A nanobody against an NAD(P)H-flavin reductase

The target, an NAD(P)H-flavin reductase from Desulfobulbaceae: MALQLNFIERITRTPKANSYRFSRPIDFSFQAGQYMLLWPEASGSLVHPLSFSDGPQEDFLEFTKRMTGSAYCQSLESLRPGDQITAKGPLGSFSAEGIAGQIVCIAGGIGITPIRSILAELAHQHDRRAITLIYGNADEEDIAFEQELAALNLLNFQIVHVLQKPISRLQAHAGFINAEIIRAEVQQLESSTFLISGPPVMVKAVESQLATLGISQEQIRTDRFLGYS

The starting nanobody: QVQLQESGGGLVQPGGSLRLSCAASGFTFSDYFMYWVRQAPEKGLEWVSTINYDGSDKYYKDSVKGRFTVSRDNAKNTLYLQMNSLKPEDAAQYYCATDEEETEEPFGYRGQGTQVTVSS

Backbone model:
């Protein structure tokens, strides 16, 4: 069933990524990690899946998109407060539901969006588990939600930055997320569930790296293509 | 380079069925959401259906839900649309589409389309 969402505001996250907030419809609910199909203009010719990027407890719905100059991005950028868009959802099955052991999140670029939603919900629920986020970006200026992630009220939470272009401002591993970094930063590999979200190339590479560590498919959950939003 | 080729269109009476196919090449088909869109004469593009990368999630425009079924065969790089109980308002040029790389045009990566005509 299609929903109408009222646009509230745009928020700059990085030079190349913006968030878009909409009013939450009455009785609407979603699971952290889910997405919606969004039509940001009235003709109905422009649609993409966008993950929720904030927690299910918020009074608004938030989506975050990498800005590419596309017709879709231009239509998002033209929204003014009070404009309505069509959406369909909530959709998708990427989630932290039913995980008994430790949680390791692995995010590449804007693939952070469903991960931030999951982490925000875990913080809201006062989850006591050890949680590690391994967060890969090209450059430190590309780190969406840096302050928001660092401020999450989680009991035992570690953020590990991996940057292709490391700079002195942040402590970060250089290069790409790999098995050496995962082994160094995750204490209980055998009892951990890995939530992976990002570009398809990154997700496939991380799955391959996890296989070299003996991680079974039952320990891995992935979200592809929604991450480029 | 992304290439998409639709087939399977034709002339059908109301209540009839057609099965559309879309052969994909030039990208890793199994990594992306695929879309069916349609365009009637002098109208804009209209979204019809979406399927996620492994086919586990399928979504439909309300007016076609229950009548159309989208599917994909990732081993054959092929997208399908089974259209049952066709109505005159379903007559259009049908396109498969992907957004492997976003463009300045809506659904810039789409095929040439295949015509569906429903005559009363």
């Amino acid at each position: 069933m299609a929903l109408q969402l009222n646009f509230i505001e745009r928020i700059t996250r990085t030079p190349k990524a913006n968030s878009y907030r909409f009013s939450r419809p009455i009785d609407f609910s979603f699971q952290a990690g889910q997405y919606m199909l969004l039509w940001p203009e009235a003709s109905g010719s422009l649609v993409h899946p966008l993950s929720f990027s904030d927690g299910p407890q918020e009074d608004f719905l938030e989506f975050t998109k990498r800005m590419t100059g596309s017709a879709y991005c231009q239509s998002l950028e033209s929204l003014r407060p009070g404009d309505q868009i069509t959406a369909k959802g909530p959709l998708g099955s990427f989630s932290a539901e039913g995980i008994a052991g430790q949680i390791v999140c692995i995010a590449g670029g804007i693939g952070i969006t469903p991960i931030r939603s999951i982490l925000a919900e875990l913080a809201h629920q006062h989850d006591r588990r050890a949680i590690t986020l391994i967060y890969g970006n090209a450059d430190e200026e590309d780190i969406a939600f840096e302050q928001e992630l660092a401020a999450l009220n989680l009991l035992n939470f570690q953020i590990v930055h991996v940057l292709q272009k490391p700079i002195s401002r942040l402590q970060a591993h250089a290069g790409f997320i790999n098995a050496e970094i995962i082994r160094a930063e995750v204490q209980q590999l055998e009892s951990s569930t890995f939530l992976i979200s990002g570009p398809p190339v990154m997700v496939k590479a991380v799955e391959s790296q996890l296989a070299t560590l003996g991680i079974s498919q039952e320990q891995i959950r992935t979200d592809r293509f929604l991450g480029y939003s | 380079q992304v290439q998409l080729q639709e087939s399977g269109g034709g002339l059908v009476q109301p209540g009839g069925s057609l099965r559309l196919s879309c052969a994909a090449s030039g990208f890793t088909f199994s990594d992306y959401f695929m879309y069916w869109v349609r365009q009637a004469p002098e109208k804009g593009l209209e979204w019809v259906s979406t399927i996620n990368y492994d086919g586990s999630d399928k979504y439909y425009k309300d007016s076609v839900k229950g009548r159309f079924t989208v599917s994909r065969d990732n081993a054959k790089n092929t997208l399908y649309l089974q259209m049952n109980s066709l109505k005159p308002e379903d007559a259009a040029q049908y396109y498969c589409a992907t957004d492997e790389e976003e463009t300045e045009e809506p659904f810039g990566y789409r095929g040439q389309g295949t015509q569906v005509t429903v005559s009363s």

The site centers on a largely hydrophobic patch formed by target Tyr35, Leu37, Trp39, Val47, Pro49 and Leu91. Around it lie the target's His48, a stretch running from Lys65 to Tyr72, Lys204, and the C-terminal tail. Numbering is sequential along each chain and follows no antibody scheme. All structures and changes in binding described here come from computation, not experiment.

Each mutant is made from the reference, the best design so far, and compared with it. The first carries E104D in CDR3, where the glutamate only grazes target Gly69 and Ala71. Predicted binding is essentially unchanged, and the starting design remains the reference. The pose shifts, and Asp104 bonds with target His48 and Lys65, but binder Pro106 leaves target Ser45 and Leu46. Gains and losses may cancel.

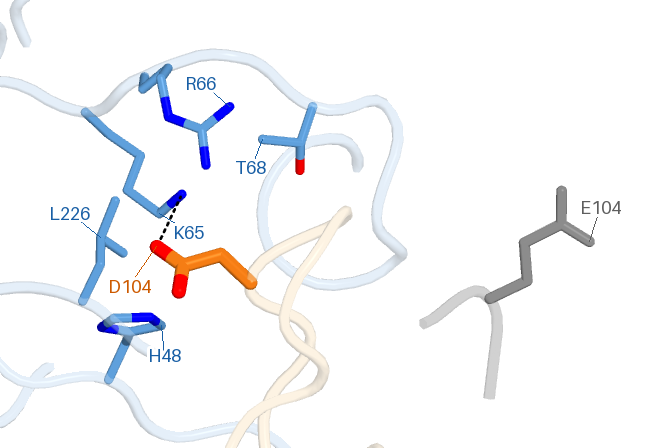
E104D with target His48, Lys65 and Arg66, showing the old side chain in gray, the new in orange and the target in blue. The close-ups each come from a single predicted structure, whose polar contacts are dashed; some don't hold up in repeat predictions, and the text doesn't count them.

F33Y adds a hydroxyl to a CDR1 ring that rests against target Tyr35, Pro49 and Leu226. The mutant is a poorer predicted binder. Tyr33 gains a hydrogen bond to target Tyr35 but loses Leu226, and binder Thr103 loses its backbone bond to target Ala71. The new bond apparently does not repay the disturbance.

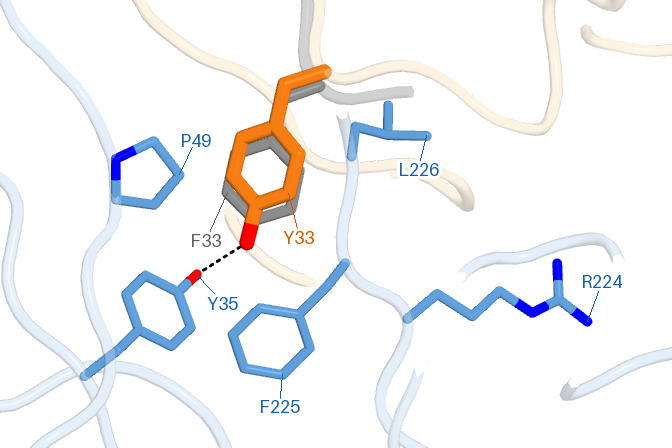
F33Y with target Tyr35, Pro49 and Leu226.

D99E lengthens a CDR3 acid that touches and hydrogen-bonds to target His48. Predicted affinity increases, and this mutant becomes the reference. Glu99 keeps the bond while the pose shifts. Binder Glu104 now forms a salt bridge with target Lys65, binder Glu105 meets target Ser70, and the backbone of binder Thr103 trades target Ala71 for Thr68. The extra methylene probably helps by letting the whole loop settle differently.

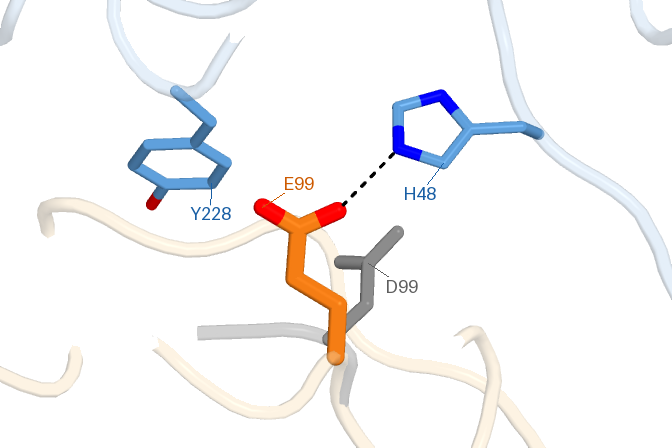
D99E with target His48 and Tyr228.

E104D is made again in this background, where Glu104 pairs with target Lys65 and Arg66 and lies against Thr68 and Tyr228. The calculation disfavors it. Asp104 retains both salt bridges but exchanges the other two contacts for target His48 and Gly227. Glutamate's length seems to matter once the loop is seated this way, so an edit's effect can depend on its background.

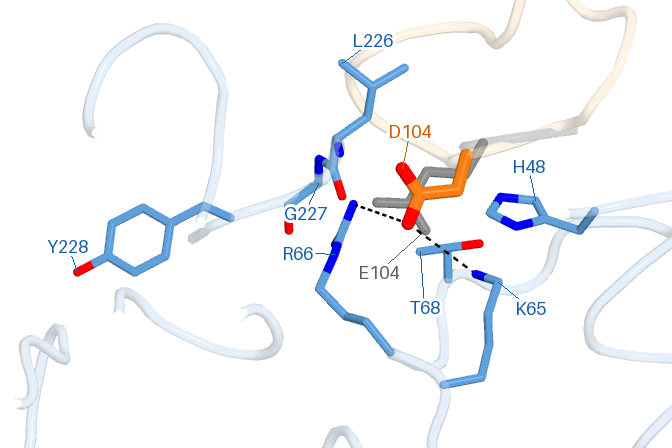
E104D with target Lys65, Arg66, Thr68 and Tyr228.

Y53H replaces a CDR2 tyrosine that leans on target Arg224. Predicted binding is weaker. His53 still meets the arginine, so the contacts offer no clear explanation.

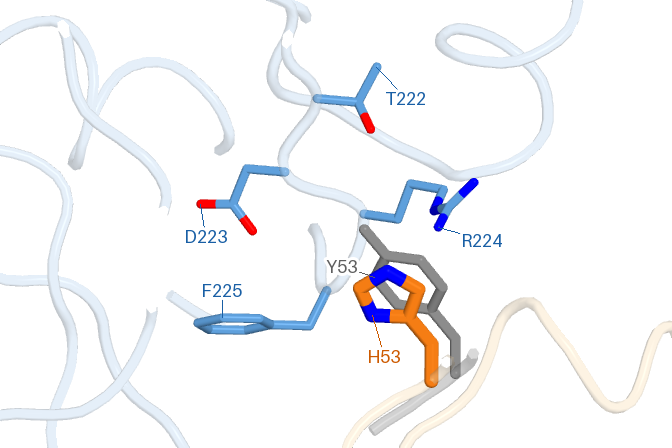
Y53H with target Arg224 and Phe225.

P106F replaces a CDR3 proline nestled against target Val47 and Tyr72. The result is a large predicted loss. Phe106 merely skims target residues 45 to 48, and neighboring binder Phe107 loses target Val47. Proline's compact ring and restricted backbone may position both binder residues.

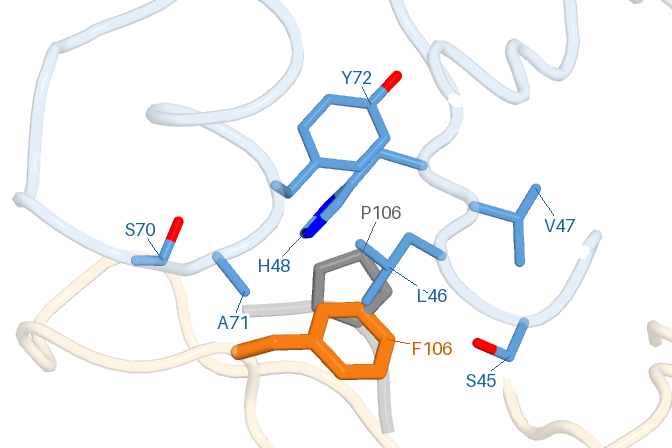
P106F with target Leu46, Val47 and Tyr72.

Y35V changes the binder's own Tyr35, a CDR1 residue in contact with target Val47. Predicted affinity decreases sharply. Val35 makes no lasting contact and is presumably too short to reach the target.

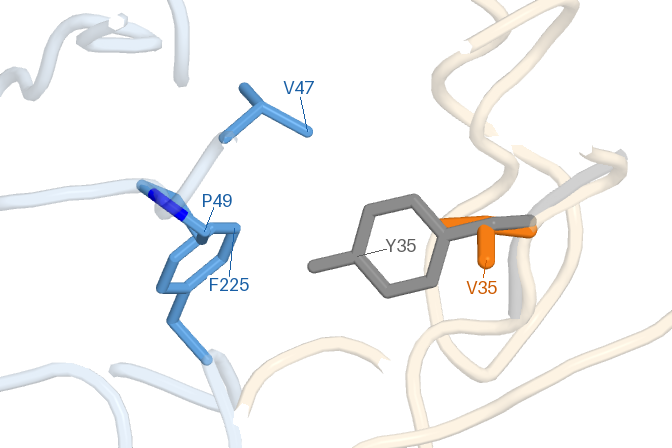
Binder edit Y35V with target Val47, Pro49 and Phe225.

Y35M exchanges the same tyrosine, beside target Val47, for a flexible chain. This mutant is also a far poorer predicted binder. Met35 only brushes that valine, and binder Pro106 loses contact with it. Together, the two edits suggest that hydrophobicity cannot substitute for tyrosine's reach and shape.

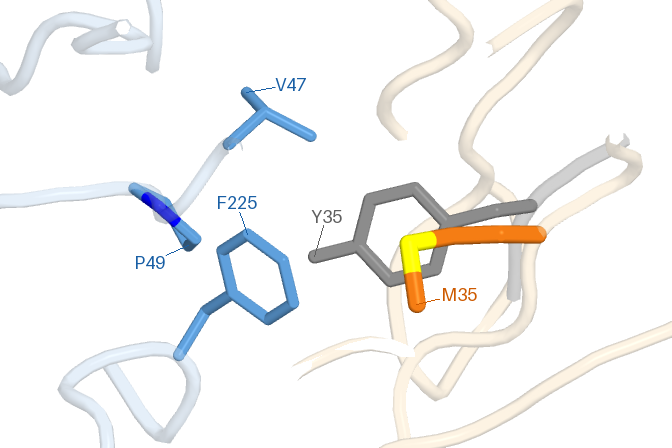
Binder edit Y35M with target Val47, Pro49 and Phe225.

F107P alters a CDR3 phenylalanine that also lies against target Val47. The calculation strongly disfavors it. Pro107 touches target Leu46 instead, and binder Glu105 loses its hydrogen bond to the backbone of target Ala71. Uncovering the valine and constraining the loop may both contribute.

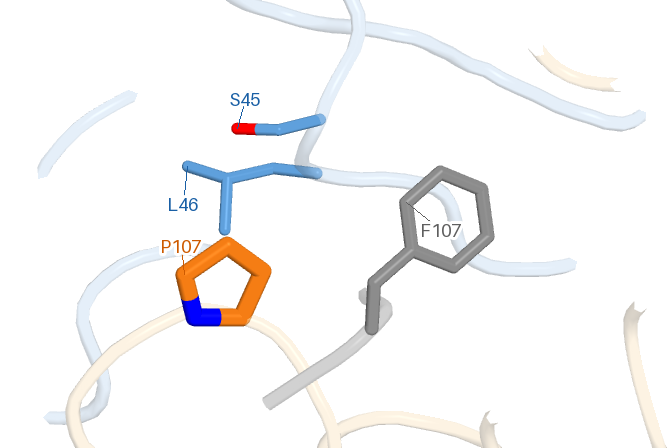
F107P with target Ser45 and Leu46.

T50F enlarges a CDR2 threonine that scarcely reaches target Leu37. Predicted binding is stronger, and the edit joins D99E in the reference. Phe50 covers target Tyr35, Leu37 and Pro49, taking over the first of these from binder Phe33. Binder Tyr35 also gains a hydrogen bond to the backbone of target Val47. The new ring likely fills spare room above the hydrophobic patch.

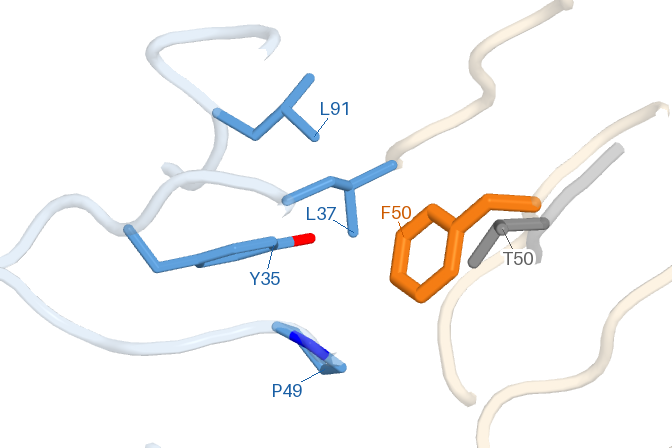
T50F with target Tyr35, Leu37, Pro49 and Leu91.

D31I replaces a CDR1 aspartate that touches target Pro200 and forms a salt bridge with Lys204. The outcome is a predicted loss. Ile31 contacts target Pro200 and Arg224 but cannot pair with the lysine. On this basic edge, charge appears to be worth more than nonpolar surface.

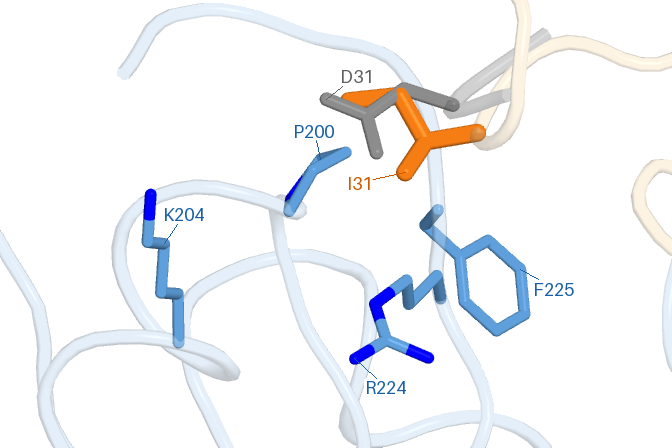
D31I with target Pro200, Lys204 and Arg224.

E104P replaces the CDR3 glutamate that engages target Lys65, Arg66, Thr68 and Tyr228. Predicted affinity decreases. Pro104 has only glancing contacts near target Ser70, both salt bridges vanish, and binder Glu99 loses its bond to target His48. New backbone bonds elsewhere apparently fail to offset the missing charge and rearranged loop.

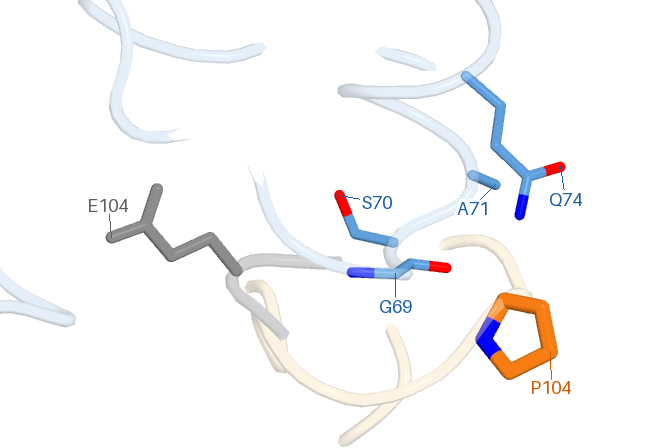
E104P with target Gly69, Ser70, Ala71 and Gln74.

E101P replaces a CDR3 glutamate that has no persistent target contact. The calculation favors this mutant, which becomes the reference. Pro101 only grazes target Arg66, while binder Trp47 and Glu105 lose some packing, so contacts do not explain the result. Proline may stiffen the loop in a suitable shape without sacrificing a useful side chain.

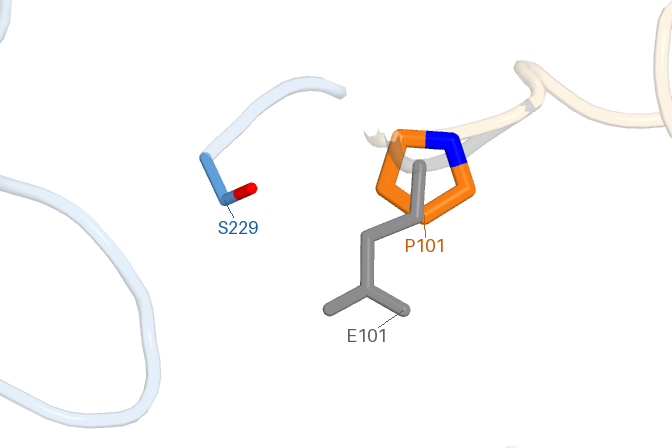
E101P with target Ser229.

F50M exchanges the CDR2 ring that now spans target Tyr35, Leu37, Pro49 and Leu91. Predicted binding is weaker. Of these, Met50 keeps only Leu37, and binder Tyr35 loses its hold on target Val47. A flexible chain seems to cover this broad patch less well than a flat ring.

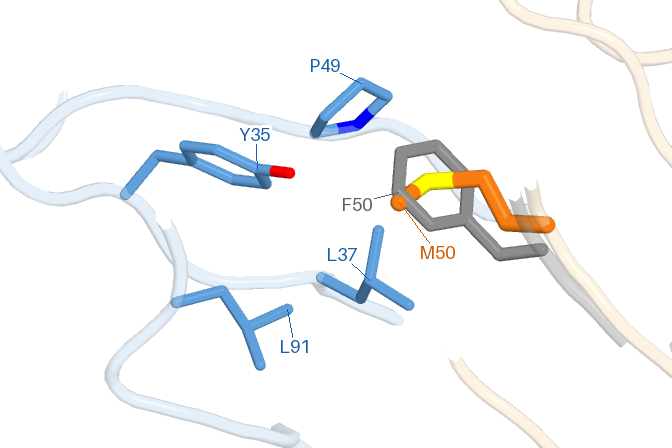
F50M with target Tyr35, Leu37, Pro49 and Leu91.

F50D puts an acid in place of the same ring, over the same target residues. Predicted binding is much weaker. Asp50 hardly reaches target Leu37, and binder Tyr35 and Tyr59 lose hydrogen bonds to the target backbone. The cost of desolvating a charge beside nonpolar residues probably adds to the lost packing.

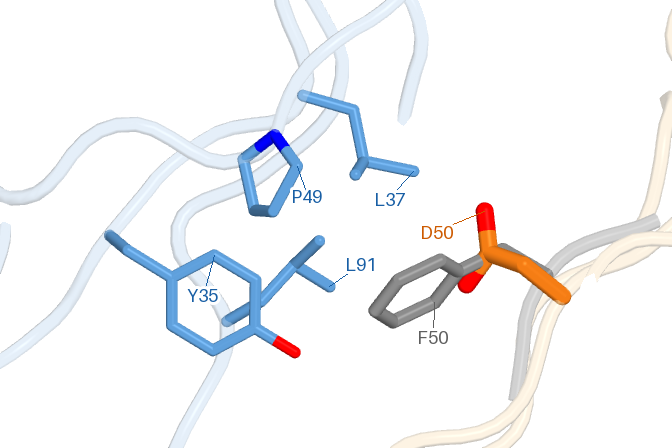
F50D with target Tyr35, Leu37, Pro49 and Leu91.

The best design carries T50F, D99E and E101P. It is a far better predicted binder than the start, and its interface is modelled with confidence.

Its sequence: QVQLQESGGGLVQPGGSLRLSCAASGFTFSDYFMYWVRQAPEKGLEWVSFINYDGSDKYYKDSVKGRFTVSRDNAKNTLYLQMNSLKPEDAAQYYCATEEPETEEPFGYRGQGTQVTVSS

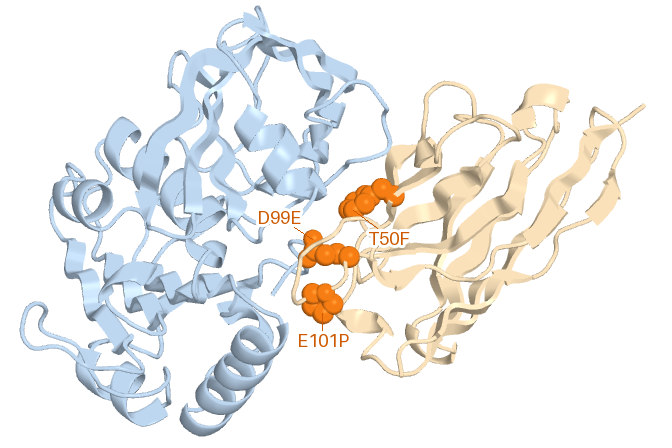
The final complex, with the target in pale blue, the binder in pale orange and the side chains from T50F, D99E and E101P as orange spheres.

Against this target, the predictions favor an aromatic center bordered by well-placed acids. Binder Phe50 covers the hydrophobic patch, Phe33 adjoins it, and Tyr53 meets target Arg224. Binder Tyr35, Pro106 and Phe107, gathered around the target's Val47 loop, tolerate none of the replacements tried. At the border, the preferred binder residues are Asp31 for target Lys204, Glu99 for target His48, and Glu104 for target Lys65 and Arg66, with glutamate's length counting at both 99 and 104.

Proline is favored at binder position 101, where the original side chain is idle, but not at 104 or 107, where it removes working contacts. The predictions also argue against shrinking the central aromatics, placing charge over the hydrophobic patch, adding bulk at 106 or a hydroxyl at 33, and giving up a salt bridge for nonpolar contact.